Target, a four-helix bundle protein from bacteria: MANQPEQTQERADGLEERLIEFAVSIIRLSNKLPNTPSGKHIAGQILRSGTSPAPNYGEARGAESRSDFIHKLSIVLKELNETSIWLRMIDKSNLISSENVLELMNENNELCRIITASIKTIRSGRPKIDKPTVR
Starting binder, a nanobody (a single-domain antibody): QVQLQESGGGLVQAGGSLRLSCAVSGIPAGSYTGYWYRQAPGKQRELVAIIFRSGSTKYADSAKGRFTISRDNTKNTVYLQMDNLKPEDTAVYYCNASRVLIPYWGQGTQVTVSS

Structure prediction before any mutation:
């Protein structure tokens, strides 16, 4: 009845676009950081980490195996987690107005939740029991 | 091309309630963070409430427990429900929609709370 591959494709297209929008927002944020040694340092770091999730997700969609897909998604998550730390530093140091950083921090956190859920779903997609794997 | 239209303001007695609406056009529902600000005469504009793309919310201390921000994505509209209104809530209330670092503002709607 419903085409699950098409719904999965639409969800993946949507997430990719959302990660691209996040990357663009990071670019805009980095351009607003002050032209000081600390501002330039943080701008370079967050630009690298914040723009990496989108292309890494694109590569994950072309993964050759289930374990390759999980690995590539883990890289996306790693970069999002790093970006979160840079955003928290920007916020706590008042380098940019709180409202703009808060908006990005919230979106970053939401993207982390989505990628984490995707990894969990892939790991539990086999018929084996969906029980905690760590004790 | 992006338009925000506030409505629902007016005169209300203390203790009363109002629901403000902000109809958004020109940007897709769910693609922006919604804000409500207010500005009383002679005072700086202050943040009242935020609703993020995820649906999570934040409130200024002055609004907590009395005001509720919400969104209807089918109508592309952001709301502010204001309960137990006080004279100090008298202000022009502004809706703001932001596509992360690109803000769009409405014209404002007057809320007047009489004692």
């Amino acid at each position: 009845m419903a085409n699950q591959p098409e719904q999965t494709q639409e969800r993946a297209d949507g997430l990719e676009e959302r990660l691209i929008e996040f990357a663009v927002s990071i670019i805009r944020l980095s351009n607003k950081l002050p032209n000081t040694p600390s501002g330039k340092h943080i701008a370079g770091q967050i630009l690298r980490s914040g723009t990496s999730p989108a292309p890494n997700y694109g590569e994950a969609r072309g993964a050759e195996s289930r374990s390759d897909f999980i690995h590539k998604l883990s890289i996306v998550l790693k970069e999002l987690n790093e970006t979160s730390i840079w955003l928290r530093m920007i916020d706590k140091s008042n380098l940019i107005s709180s409202e703009n950083v808060l908006e990005l921090m919230n979106e970053n956190n939401e993207l982390c939740r989505i990628i984490t859920a995707s990894i969990k779903t892939i790991r539990s997609g086999r018929p084996k029991i969906d029980k905690p794997t760590v004790r | 091309q992006v338009q925000l239209q506030e409505s629902g303001g007016g005169l209300v007695q203390a203790g009363g309630s109002l629901r403000l609406s902000c109809a958004v056009s020109g940007i897709p529902a769910g693609s922006y963070t919604g804000y409500w600000y207010r500005q009383a005469p002679g005072k700086q504009r202050e943040l009242v409430a935020i609703i993020f793309r995820s649906g999570s919310t934040k409130y200024a201390d002055s609004a907590k427990g009395r005001f509720t921000i919400s969104r209807d994505n089918t109508k592309n509209t952001v709301y502010l429900q204001m309960d137990n209104l006080k004279p100090e809530d008298t202000a022009v209330y502004y809706c703001n929609a932001s596509r992360v670092l690109i803000p769009y503002w409405g014209q404002g709607t007057q809320v007047t709370v009489s004692s």

The binder meets two helical stretches of the target. One runs from Arg18 to Leu29, the other from Glu99 to Glu110. Glutamates dominate the surface, with Arg18 and Arg28 adding positive charge and Leu29, Leu102 and Leu104 offering greasy patches. Binder residues are numbered straight along the chain, not by an antibody scheme.

Three binder loops do most of the work. In CDR1, Thr33 and Tyr35 hydrogen-bond to target Glu103. In CDR2, Phe52 packs on Leu102, Glu103 and Asn106, while Arg53 forms a salt bridge with Glu21. In CDR3, Ser98 hydrogen-bonds to Glu103, Arg99 pairs with Glu21, and Val100, Leu101 and Ile102 lie against the helices.

Every verdict on binding below is inferred from predicted structures; nothing was measured. Each variant is compared with the reference, meaning the best design so far.

### Thr33 and Arg53

**Problem.** The variant carries histidine in place of Thr33 (CDR1) and lysine in place of Arg53 (CDR2). Thr33 hydrogen-bonds to and packs on target Glu103; Arg53 forms a salt bridge with Glu21, though it also sits near the like-charged Arg18. Where does the variant stand relative to the reference in predicted binding?

**Solution.** Behind the reference, which stays as it was. The model does not settle on a reliable placement, so the new contacts are unknown. Lysine keeps the positive charge, so the bulkier histidine beside Glu103 may be the greater strain, but the pair is not separated.

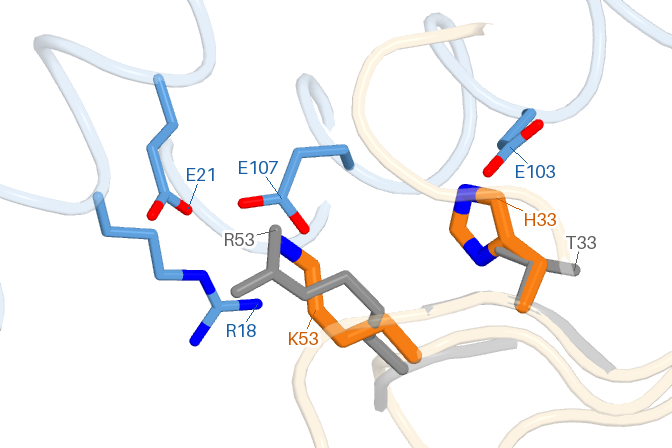
Histidine in place of Thr33 and lysine in place of Arg53 (new side chains orange, old ones gray), laid onto the earlier pose near target Arg18, Glu21, Glu103 and Glu107 (blue). Each close-up shows one of several predicted models, with close polar atoms joined by dashes; the text follows the consensus of the predictions, so the two can differ.

### Val100 and Ile102

**Problem.** Two greasy CDR3 residues change: glutamine in place of Val100 and threonine in place of Ile102. Val100 packs on target Ser25, Glu103 and Leu104, and its backbone hydrogen-bonds to Glu103. Ile102 packs on Arg28. Summarise the predicted binding consequence.

**Solution.** Greatly enhanced binding, by prediction, and this variant becomes the reference. Gln100 now packs on Glu21 and Val24, with its backbone hydrogen-bonded to Arg28, and Thr102 hydrogen-bonds to Arg28. Nearby, Ser54 gains a hydrogen bond to Asn106, while Tyr37 loses one to Glu99. Polar side chains probably suit this charged stretch better than greasy ones, though the mutations are not tested apart.

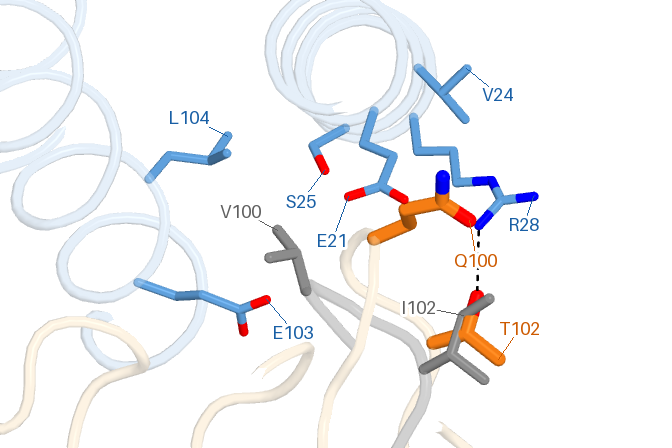
Glutamine in place of Val100 and threonine in place of Ile102, with target Glu21, Val24, Ser25, Arg28, Glu103 and Leu104.

### Gln100 and Thr102

**Problem.** The same CDR3 positions change again: leucine in place of Gln100 and aspartate in place of Thr102. Gln100 packs on target Glu21 and Val24 with a backbone hydrogen bond to Arg28; Thr102 hydrogen-bonds to Arg28. Could these mutations weaken the interaction?

**Solution.** Yes, the prediction is weaker binding, and the reference is kept. Leu100 packs on Glu21, Ser25, Glu103 and Glu107, and its backbone hydrogen-bonds to Arg28 and Glu103. Asp102 packs on Arg28, but its hydrogen bond is gone. Leucine touches plenty, yet a greasy side chain among glutamates is probably a poor match. Asp102 has the opposite charge to Arg28, so charge does not explain a loss there.

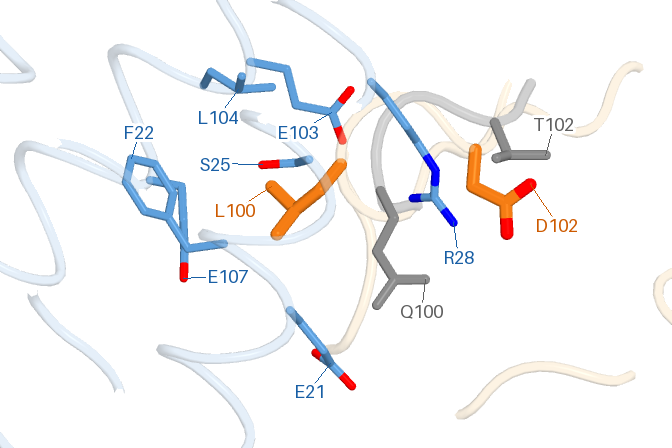
Leucine in place of Gln100 and aspartate in place of Thr102, with target Glu21, Phe22, Ser25, Arg28, Glu103, Leu104 and Glu107.

### Ser31, Ser54, Arg99 and Thr102

**Problem.** Four mutations arrive together: arginine in place of Ser31 (CDR1), asparagine in place of Ser54 (CDR2), and leucine in place of Arg99 and glutamine in place of Thr102 (both CDR3). Ser31 has no steady target contact. Ser54 hydrogen-bonds to Asn106 and packs on Glu110, Arg99 pairs with Glu21, and Thr102 hydrogen-bonds to Arg28. Where does the variant stand relative to the reference?

**Solution.** Ahead of the reference, by prediction, so it takes over that role. Asn54 packs on and hydrogen-bonds to Glu110. Leu99 gives up the salt bridge, but its backbone hydrogen-bonds to Arg28. Gln102 only grazes Arg28, and Arg31 still finds no steady partner. Asparagine's longer polar side chain may help at Glu110, but no single mutation can claim the gain.

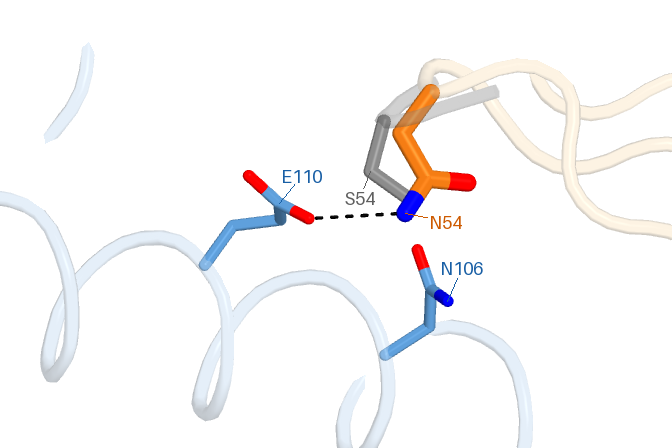
Asparagine in place of Ser54, with target Asn106 and Glu110.

### Phe52 and Ser56

**Problem.** Both mutations fall in CDR2: leucine in place of Phe52 and tyrosine in place of Ser56. Phe52 packs on target Leu102, Glu103 and Asn106; Ser56 hydrogen-bonds to Asn106. Summarise the predicted binding consequence.

**Solution.** Reduced binding, by prediction; the reference stands. Leu52 keeps Glu103 and Asn106 but loses Leu102, which Tyr56 now covers in place of its hydrogen bond to Asn106. Thr33 and Asn54 gain hydrogen bonds to Glu103 and Asn106, and Ile50 packs on Glu99, while Tyr35 loses its bond to the backbone of Glu99. Leucine is smaller than phenylalanine and has no aromatic ring, so it probably fills this spot less well.

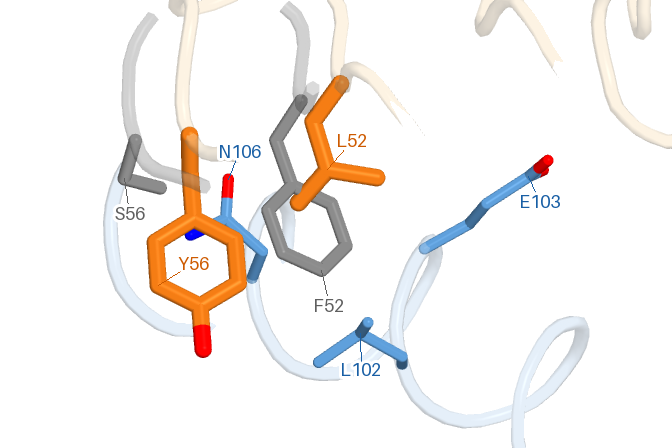
Leucine in place of Phe52 and tyrosine in place of Ser56, with target Leu102, Glu103 and Asn106.

### Thr33 and Asn54

**Problem.** The variant has glutamate in place of Thr33 and lysine in place of Asn54. Thr33 packs on target Glu103; Asn54 packs on and hydrogen-bonds to Glu110. Could these mutations weaken the interaction?

**Solution.** Yes, and by a wide margin in the prediction. The reference does not change. No trustworthy arrangement emerges, so new contacts cannot be read. A negative Glu33 facing Glu103 would likely be repelled. Lys54 has the opposite charge to Glu110, so charge gives no reason to blame it.

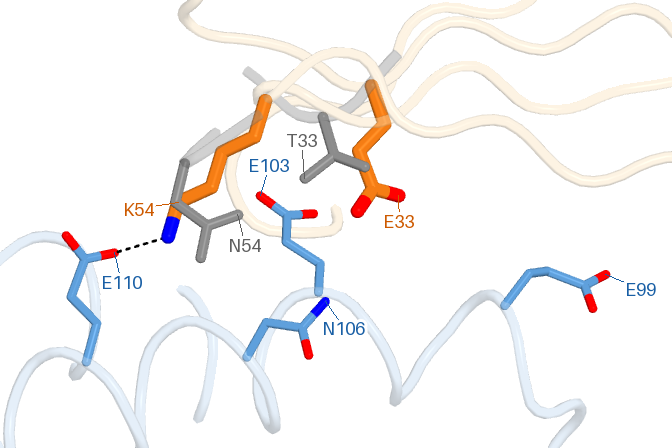
Glutamate in place of Thr33 and lysine in place of Asn54, with target Glu99, Glu103, Asn106 and Glu110.

### Asn54 and Ser98

**Problem.** Tyrosine in place of Asn54 is joined by aspartate in place of Ser98 in CDR3. Asn54 packs on and hydrogen-bonds to target Glu110, and Ser98 hydrogen-bonds to Glu103. Where does the variant stand relative to the reference?

**Solution.** Far behind it, by prediction, and the reference remains. The modelled interface is too uncertain to assign contacts. Asp98 would put a negative charge beside Glu103, a plausible source of repulsion, but the part played by Tyr54 is not isolated.

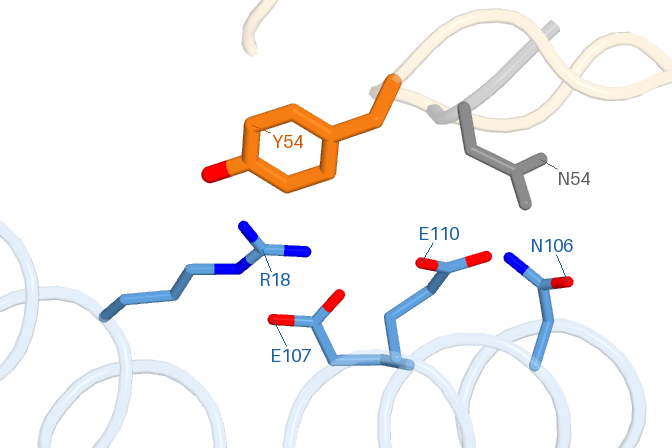
Tyrosine in place of Asn54, with target Arg18, Asn106, Glu107 and Glu110.

### Ser56 and Leu101

**Problem.** Lysine in place of Ser56 comes with arginine in place of Leu101. Ser56 hydrogen-bonds to target Asn106. Leu101, in CDR3, packs on Ser25, Arg28, Leu29, Asn100, Glu103 and Leu104. Summarise the predicted binding consequence.

**Solution.** Strongly reduced binding, by prediction; the reference holds. The binder is not placed with any certainty. Arg101 would bring positive charge to a spot lined by leucines and the like-charged Arg28, which is probably costly. Lys56 may contribute too.

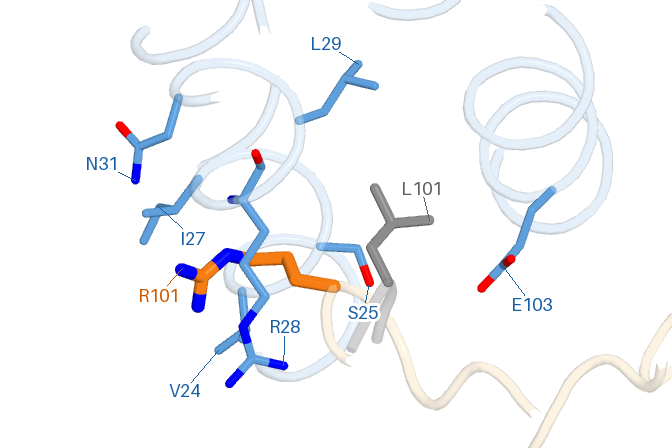
Arginine in place of Leu101, laid onto the earlier pose near target Val24, Ser25, Ile27, Arg28, Leu29, Asn31 and Glu103.

### Phe52, Arg53, Asn54 and Leu101

**Problem.** CDR2 takes serine in place of Phe52, phenylalanine in place of Arg53 and phenylalanine in place of Asn54; CDR3 takes glycine in place of Leu101. Phe52 packs on target Leu102, Glu103 and Asn106. Arg53 forms salt bridges with Glu21 and Glu107, Asn54 hydrogen-bonds to Glu110, and Leu101 packs between the helices, touching Leu29 and Leu104. Could these mutations weaken the interaction?

**Solution.** Yes, the predicted loss is large, and the reference is unchanged. The model gives no dependable view of the new contacts. Serine and glycine offer far less greasy surface than the residues they replace, which likely hurts, but with four mutations at once the blame cannot be divided.

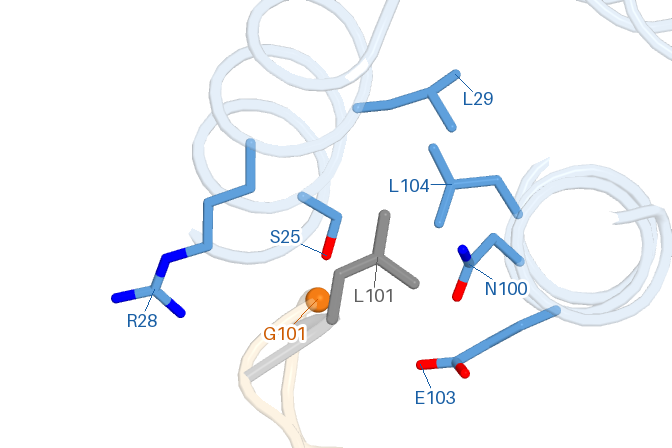
Glycine in place of Leu101, laid onto the earlier pose near target Ser25, Arg28, Leu29, Asn100, Glu103 and Leu104.

### Ile50 and Ser98

**Problem.** The variant has glutamine in place of Ile50, at the start of CDR2, and alanine in place of Ser98. Ile50 only brushes target Glu99 and Leu102; Ser98 hydrogen-bonds to Glu103. Where does the variant stand relative to the reference?

**Solution.** Well behind the reference, by prediction, so nothing is carried forward. The placement is again unreliable. Alanine's side chain cannot hydrogen-bond to Glu103 as serine's does, which may account for part of the loss; the effect of Gln50 is unresolved.

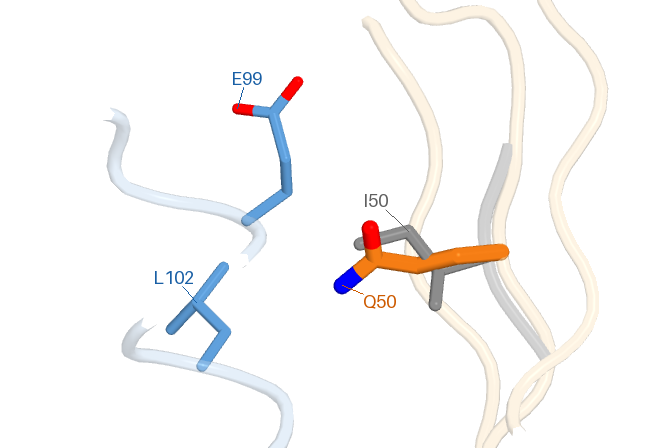
Glutamine in place of Ile50, laid onto the earlier pose near target Glu99 and Leu102.

### Arg31 and Asn54

**Problem.** Tyrosine in place of Arg31 is paired with aspartate in place of Asn54. Arg31 has no steady target contact, whereas Asn54 packs on and hydrogen-bonds to target Glu110. Summarise the predicted binding consequence.

**Solution.** Greatly reduced binding, by prediction; the reference stays. Tyr31 just reaches Glu21. Asp54 now sits close to Glu110 with the same negative charge, and that repulsion is the likelier cause, though Tyr31 is not cleared.

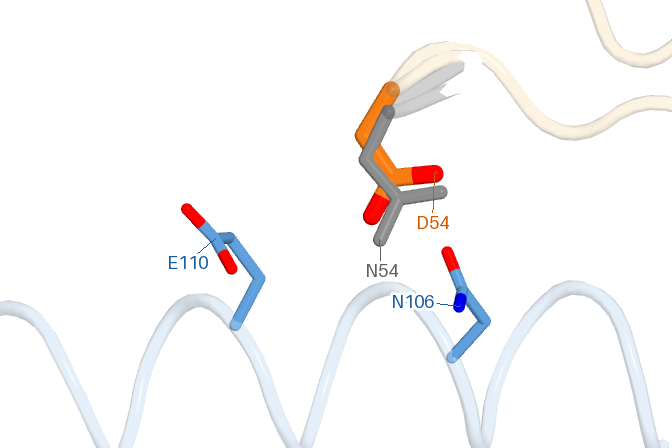
Aspartate in place of Asn54, with target Asn106 and Glu110.

### Phe52 and Asn54

**Problem.** Glutamine goes in place of both Phe52 and Asn54. Phe52 packs on target Leu102, Glu103 and Asn106; Asn54 packs on and hydrogen-bonds to Glu110. Could these mutations weaken the interaction?

**Solution.** Yes, severely, according to the prediction, and the reference is retained. Gln52 packs only on Asn106. Gln54 still packs on Glu110 but hydrogen-bonds to Asn106 instead, and Ser56 loses its own bond to Asn106. Polar Gln52 is probably a weak substitute for an aromatic ring beside Leu102.

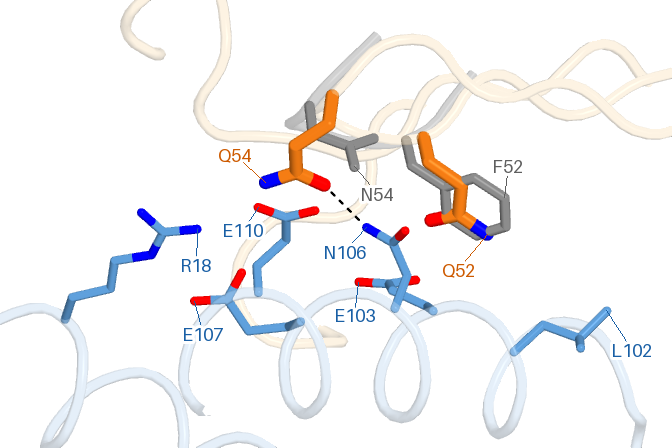
Glutamine in place of Phe52 and of Asn54, with target Arg18, Leu102, Glu103, Asn106, Glu107 and Glu110.

### Tyr35, Phe52, Arg53 and Ser98

**Problem.** The variant combines phenylalanine in place of Tyr35 (CDR1), serine in place of Phe52, alanine in place of Arg53 and asparagine in place of Ser98. Tyr35 hydrogen-bonds to target Glu103 and the backbone of Glu99. Phe52 packs around Leu102, Arg53 pairs with Glu21 and Glu107, and Ser98 hydrogen-bonds to Glu103. Where does the variant stand relative to the reference?

**Solution.** Far behind, by prediction; the reference is not replaced. The new contacts cannot be trusted. Uncharged Ala53 cannot answer Glu21 and Glu107 as arginine does, a likely handicap, but the four mutations are not separated.

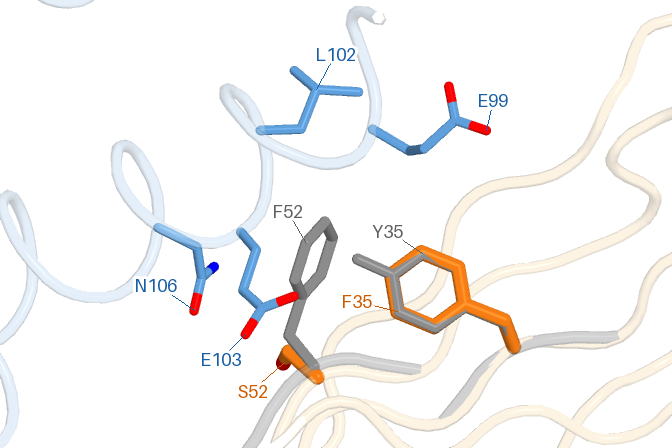
Phenylalanine in place of Tyr35 and serine in place of Phe52, laid onto the earlier pose near target Glu99, Leu102, Glu103 and Asn106.

### Thr33 and Lys58

**Problem.** Serine in place of Thr33 accompanies leucine in place of Lys58, at the far end of CDR2. Thr33 packs on target Glu103 and Lys58 on Leu102. Summarise the predicted binding consequence.

**Solution.** Essentially unaltered binding, by prediction, so the reference stays. Ser33 still packs on Glu103, and Leu58 makes only a faint contact with Leu102. Serine is small and polar like threonine, which probably explains why the change is tolerated.

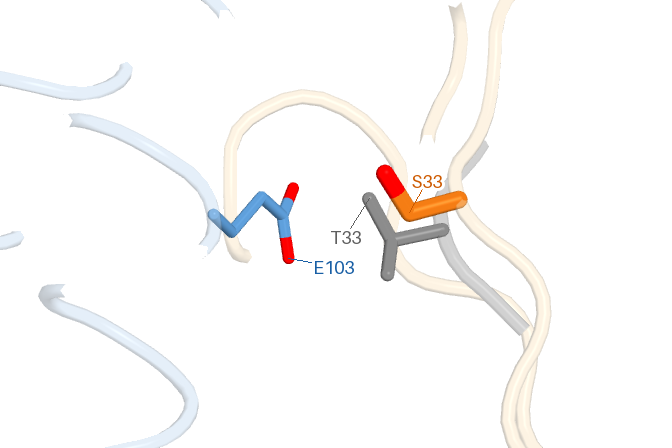
Serine in place of Thr33, with target Glu103.

### Ser98 and Leu101

**Problem.** Two CDR3 mutations are made: lysine in place of Ser98 and threonine in place of Leu101. Ser98 hydrogen-bonds to target Glu103; Leu101 packs on Ser25, Arg28, Leu29, Asn100, Glu103 and Leu104. Could they weaken the interaction?

**Solution.** Yes, the prediction is much weaker binding, and the reference survives. No clear set of contacts can be read. Lys98 has the opposite charge to Glu103, so charge does not explain the loss. Thr101, smaller and more polar than leucine, probably fills the greasy spot poorly.

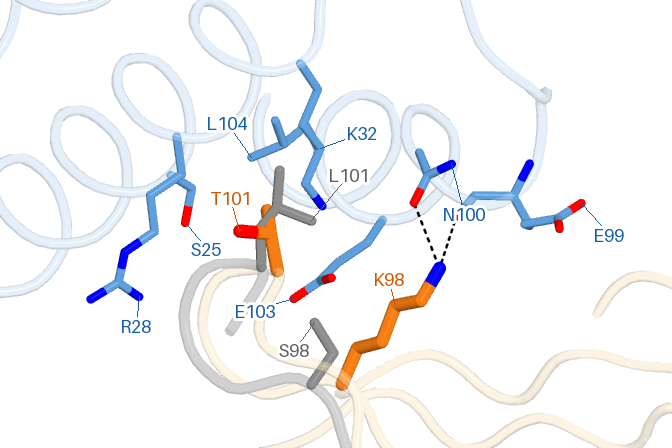
Lysine in place of Ser98 and threonine in place of Leu101, with target Ser25, Arg28, Lys32, Glu99, Asn100, Glu103 and Leu104.

### Tyr35 and Lys58

**Problem.** Methionine in place of Tyr35 comes with valine in place of Lys58. Tyr35 packs on target Glu99 and hydrogen-bonds to its backbone and to Glu103; Lys58 packs on Leu102. Where does the variant stand relative to the reference?

**Solution.** About level with it, by prediction, so the reference is kept. Met35 still packs on Glu99 but loses the hydrogen bonds, and Val58 scarcely meets Leu102. Ile50 now packs on Glu99, which may offset some of what is lost.

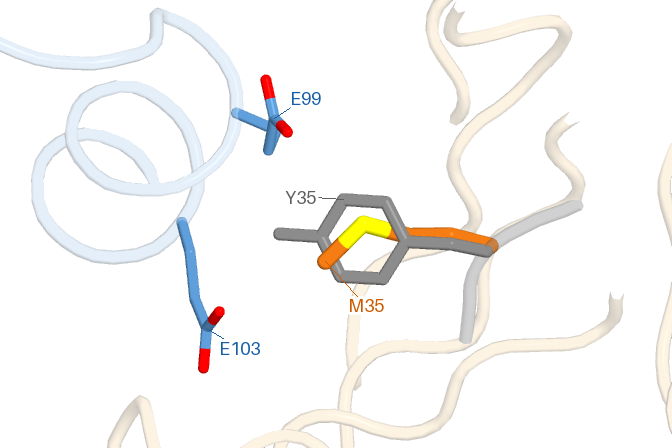
Methionine in place of Tyr35, with target Glu99 and Glu103.

### Thr33 and Gln100

**Problem.** The variant has arginine in place of Thr33 and serine in place of Gln100. Thr33 packs on target Glu103. Gln100 packs on Glu21, Val24 and Ser25, and its backbone hydrogen-bonds to Arg28. Summarise the predicted binding consequence.

**Solution.** Sharply reduced binding, by prediction; the reference remains. The interface cannot be modelled with confidence. Arg33 has the opposite charge to Glu103, so its bulk is a likelier difficulty than its charge. Shortening Gln100 may matter as well.

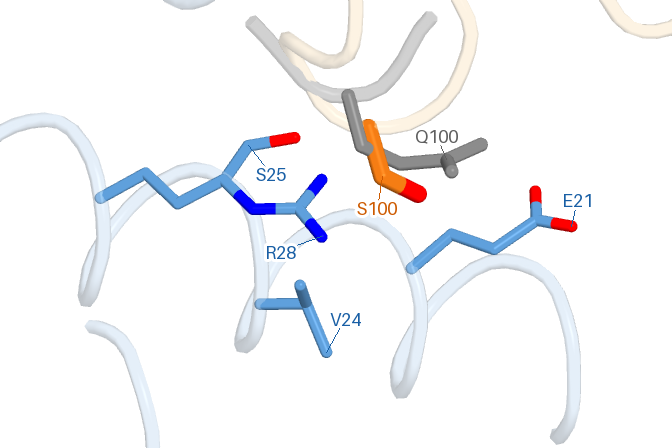
Serine in place of Gln100, with target Glu21, Val24, Ser25 and Arg28.

### Phe52 and Leu101

**Problem.** Leucine in place of Phe52 is combined with asparagine in place of Leu101. Phe52 packs on target Leu102, Glu103 and Asn106; Leu101 packs on Ser25, Arg28, Leu29, Asn100, Glu103 and Leu104. Could these mutations weaken the interaction?

**Solution.** Yes, very markedly in the prediction, and the reference is unchanged. Leu52 keeps the same neighbours as Phe52. Asn101 packs only on Arg28, with a backbone hydrogen bond to Lys32. Thr33 and the backbone of Arg53 gain hydrogen bonds to Glu103, while Tyr35 loses one. Polar Asn101, cut off from Leu29 and Leu104, is the likelier cause, but not a proven one.

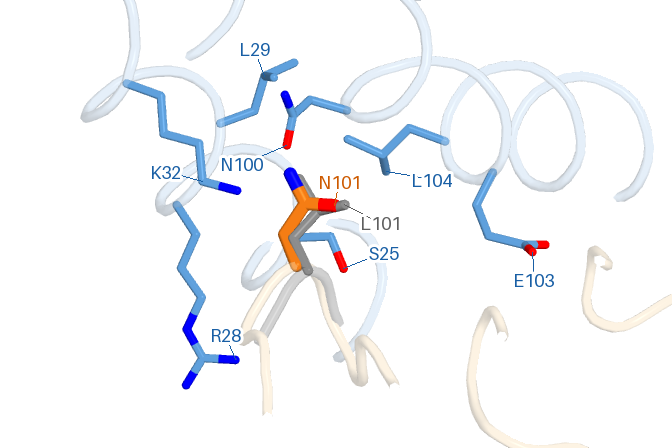
Asparagine in place of Leu101, with target Ser25, Arg28, Leu29, Lys32, Asn100, Glu103 and Leu104.

### The design that remains

The overall best is the variant that brought in Arg31, Asn54, Leu99 and Gln102 on top of Gln100. It is predicted to bind far better than the starting binder.

Final binder: QVQLQESGGGLVQAGGSLRLSCAVSGIPAGRYTGYWYRQAPGKQRELVAIIFRNGSTKYADSAKGRFTISRDNTKNTVYLQMDNLKPEDTAVYYCNASLQLQPYWGQGTQVTVSS

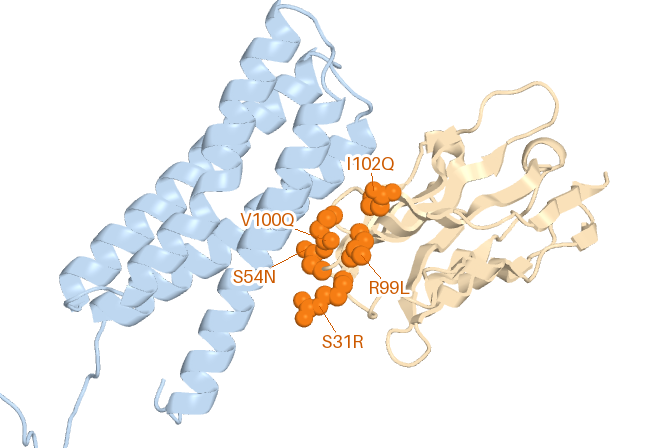
The whole final complex, target pale blue and binder pale orange, with the side chains that differ from the start as orange spheres.

### What this target wants from a binder

The predictions favor a greasy anchor at binder position 101, where leucine meets target Leu29 and Leu104. Arginine, glycine, threonine and asparagine all coincide with large predicted losses there, though each came with another mutation. Position 52 favors a large aromatic side chain against Leu102 and Asn106; leucine, serine and glutamine all appear in weaker variants.

Around the glutamates, fit matters as well as charge. Position 98 favors small, polar serine beside Glu103: alanine, asparagine, aspartate and lysine all accompany large losses. Position 54 favors asparagine near Glu110, and aspartate there risks repulsion. Position 33 favors something small, threonine or serine, while histidine, glutamate and arginine all sit in weaker variants. Arginine at 53 looks worth keeping for Glu21 and Glu107.

Position 100 favors glutamine over valine or leucine, and probably over serine. Position 102 accepts threonine or glutamine near Arg28. Positions 35 and 58 appear more forgiving: methionine at 35, and leucine or valine at 58, leave predicted binding about level.

The things to avoid are added negative charge facing the glutamates, polar or charged replacements for Leu101, and bulk at position 33. Most mutations were tried in company, so these remain leanings of the predictions, not established rules.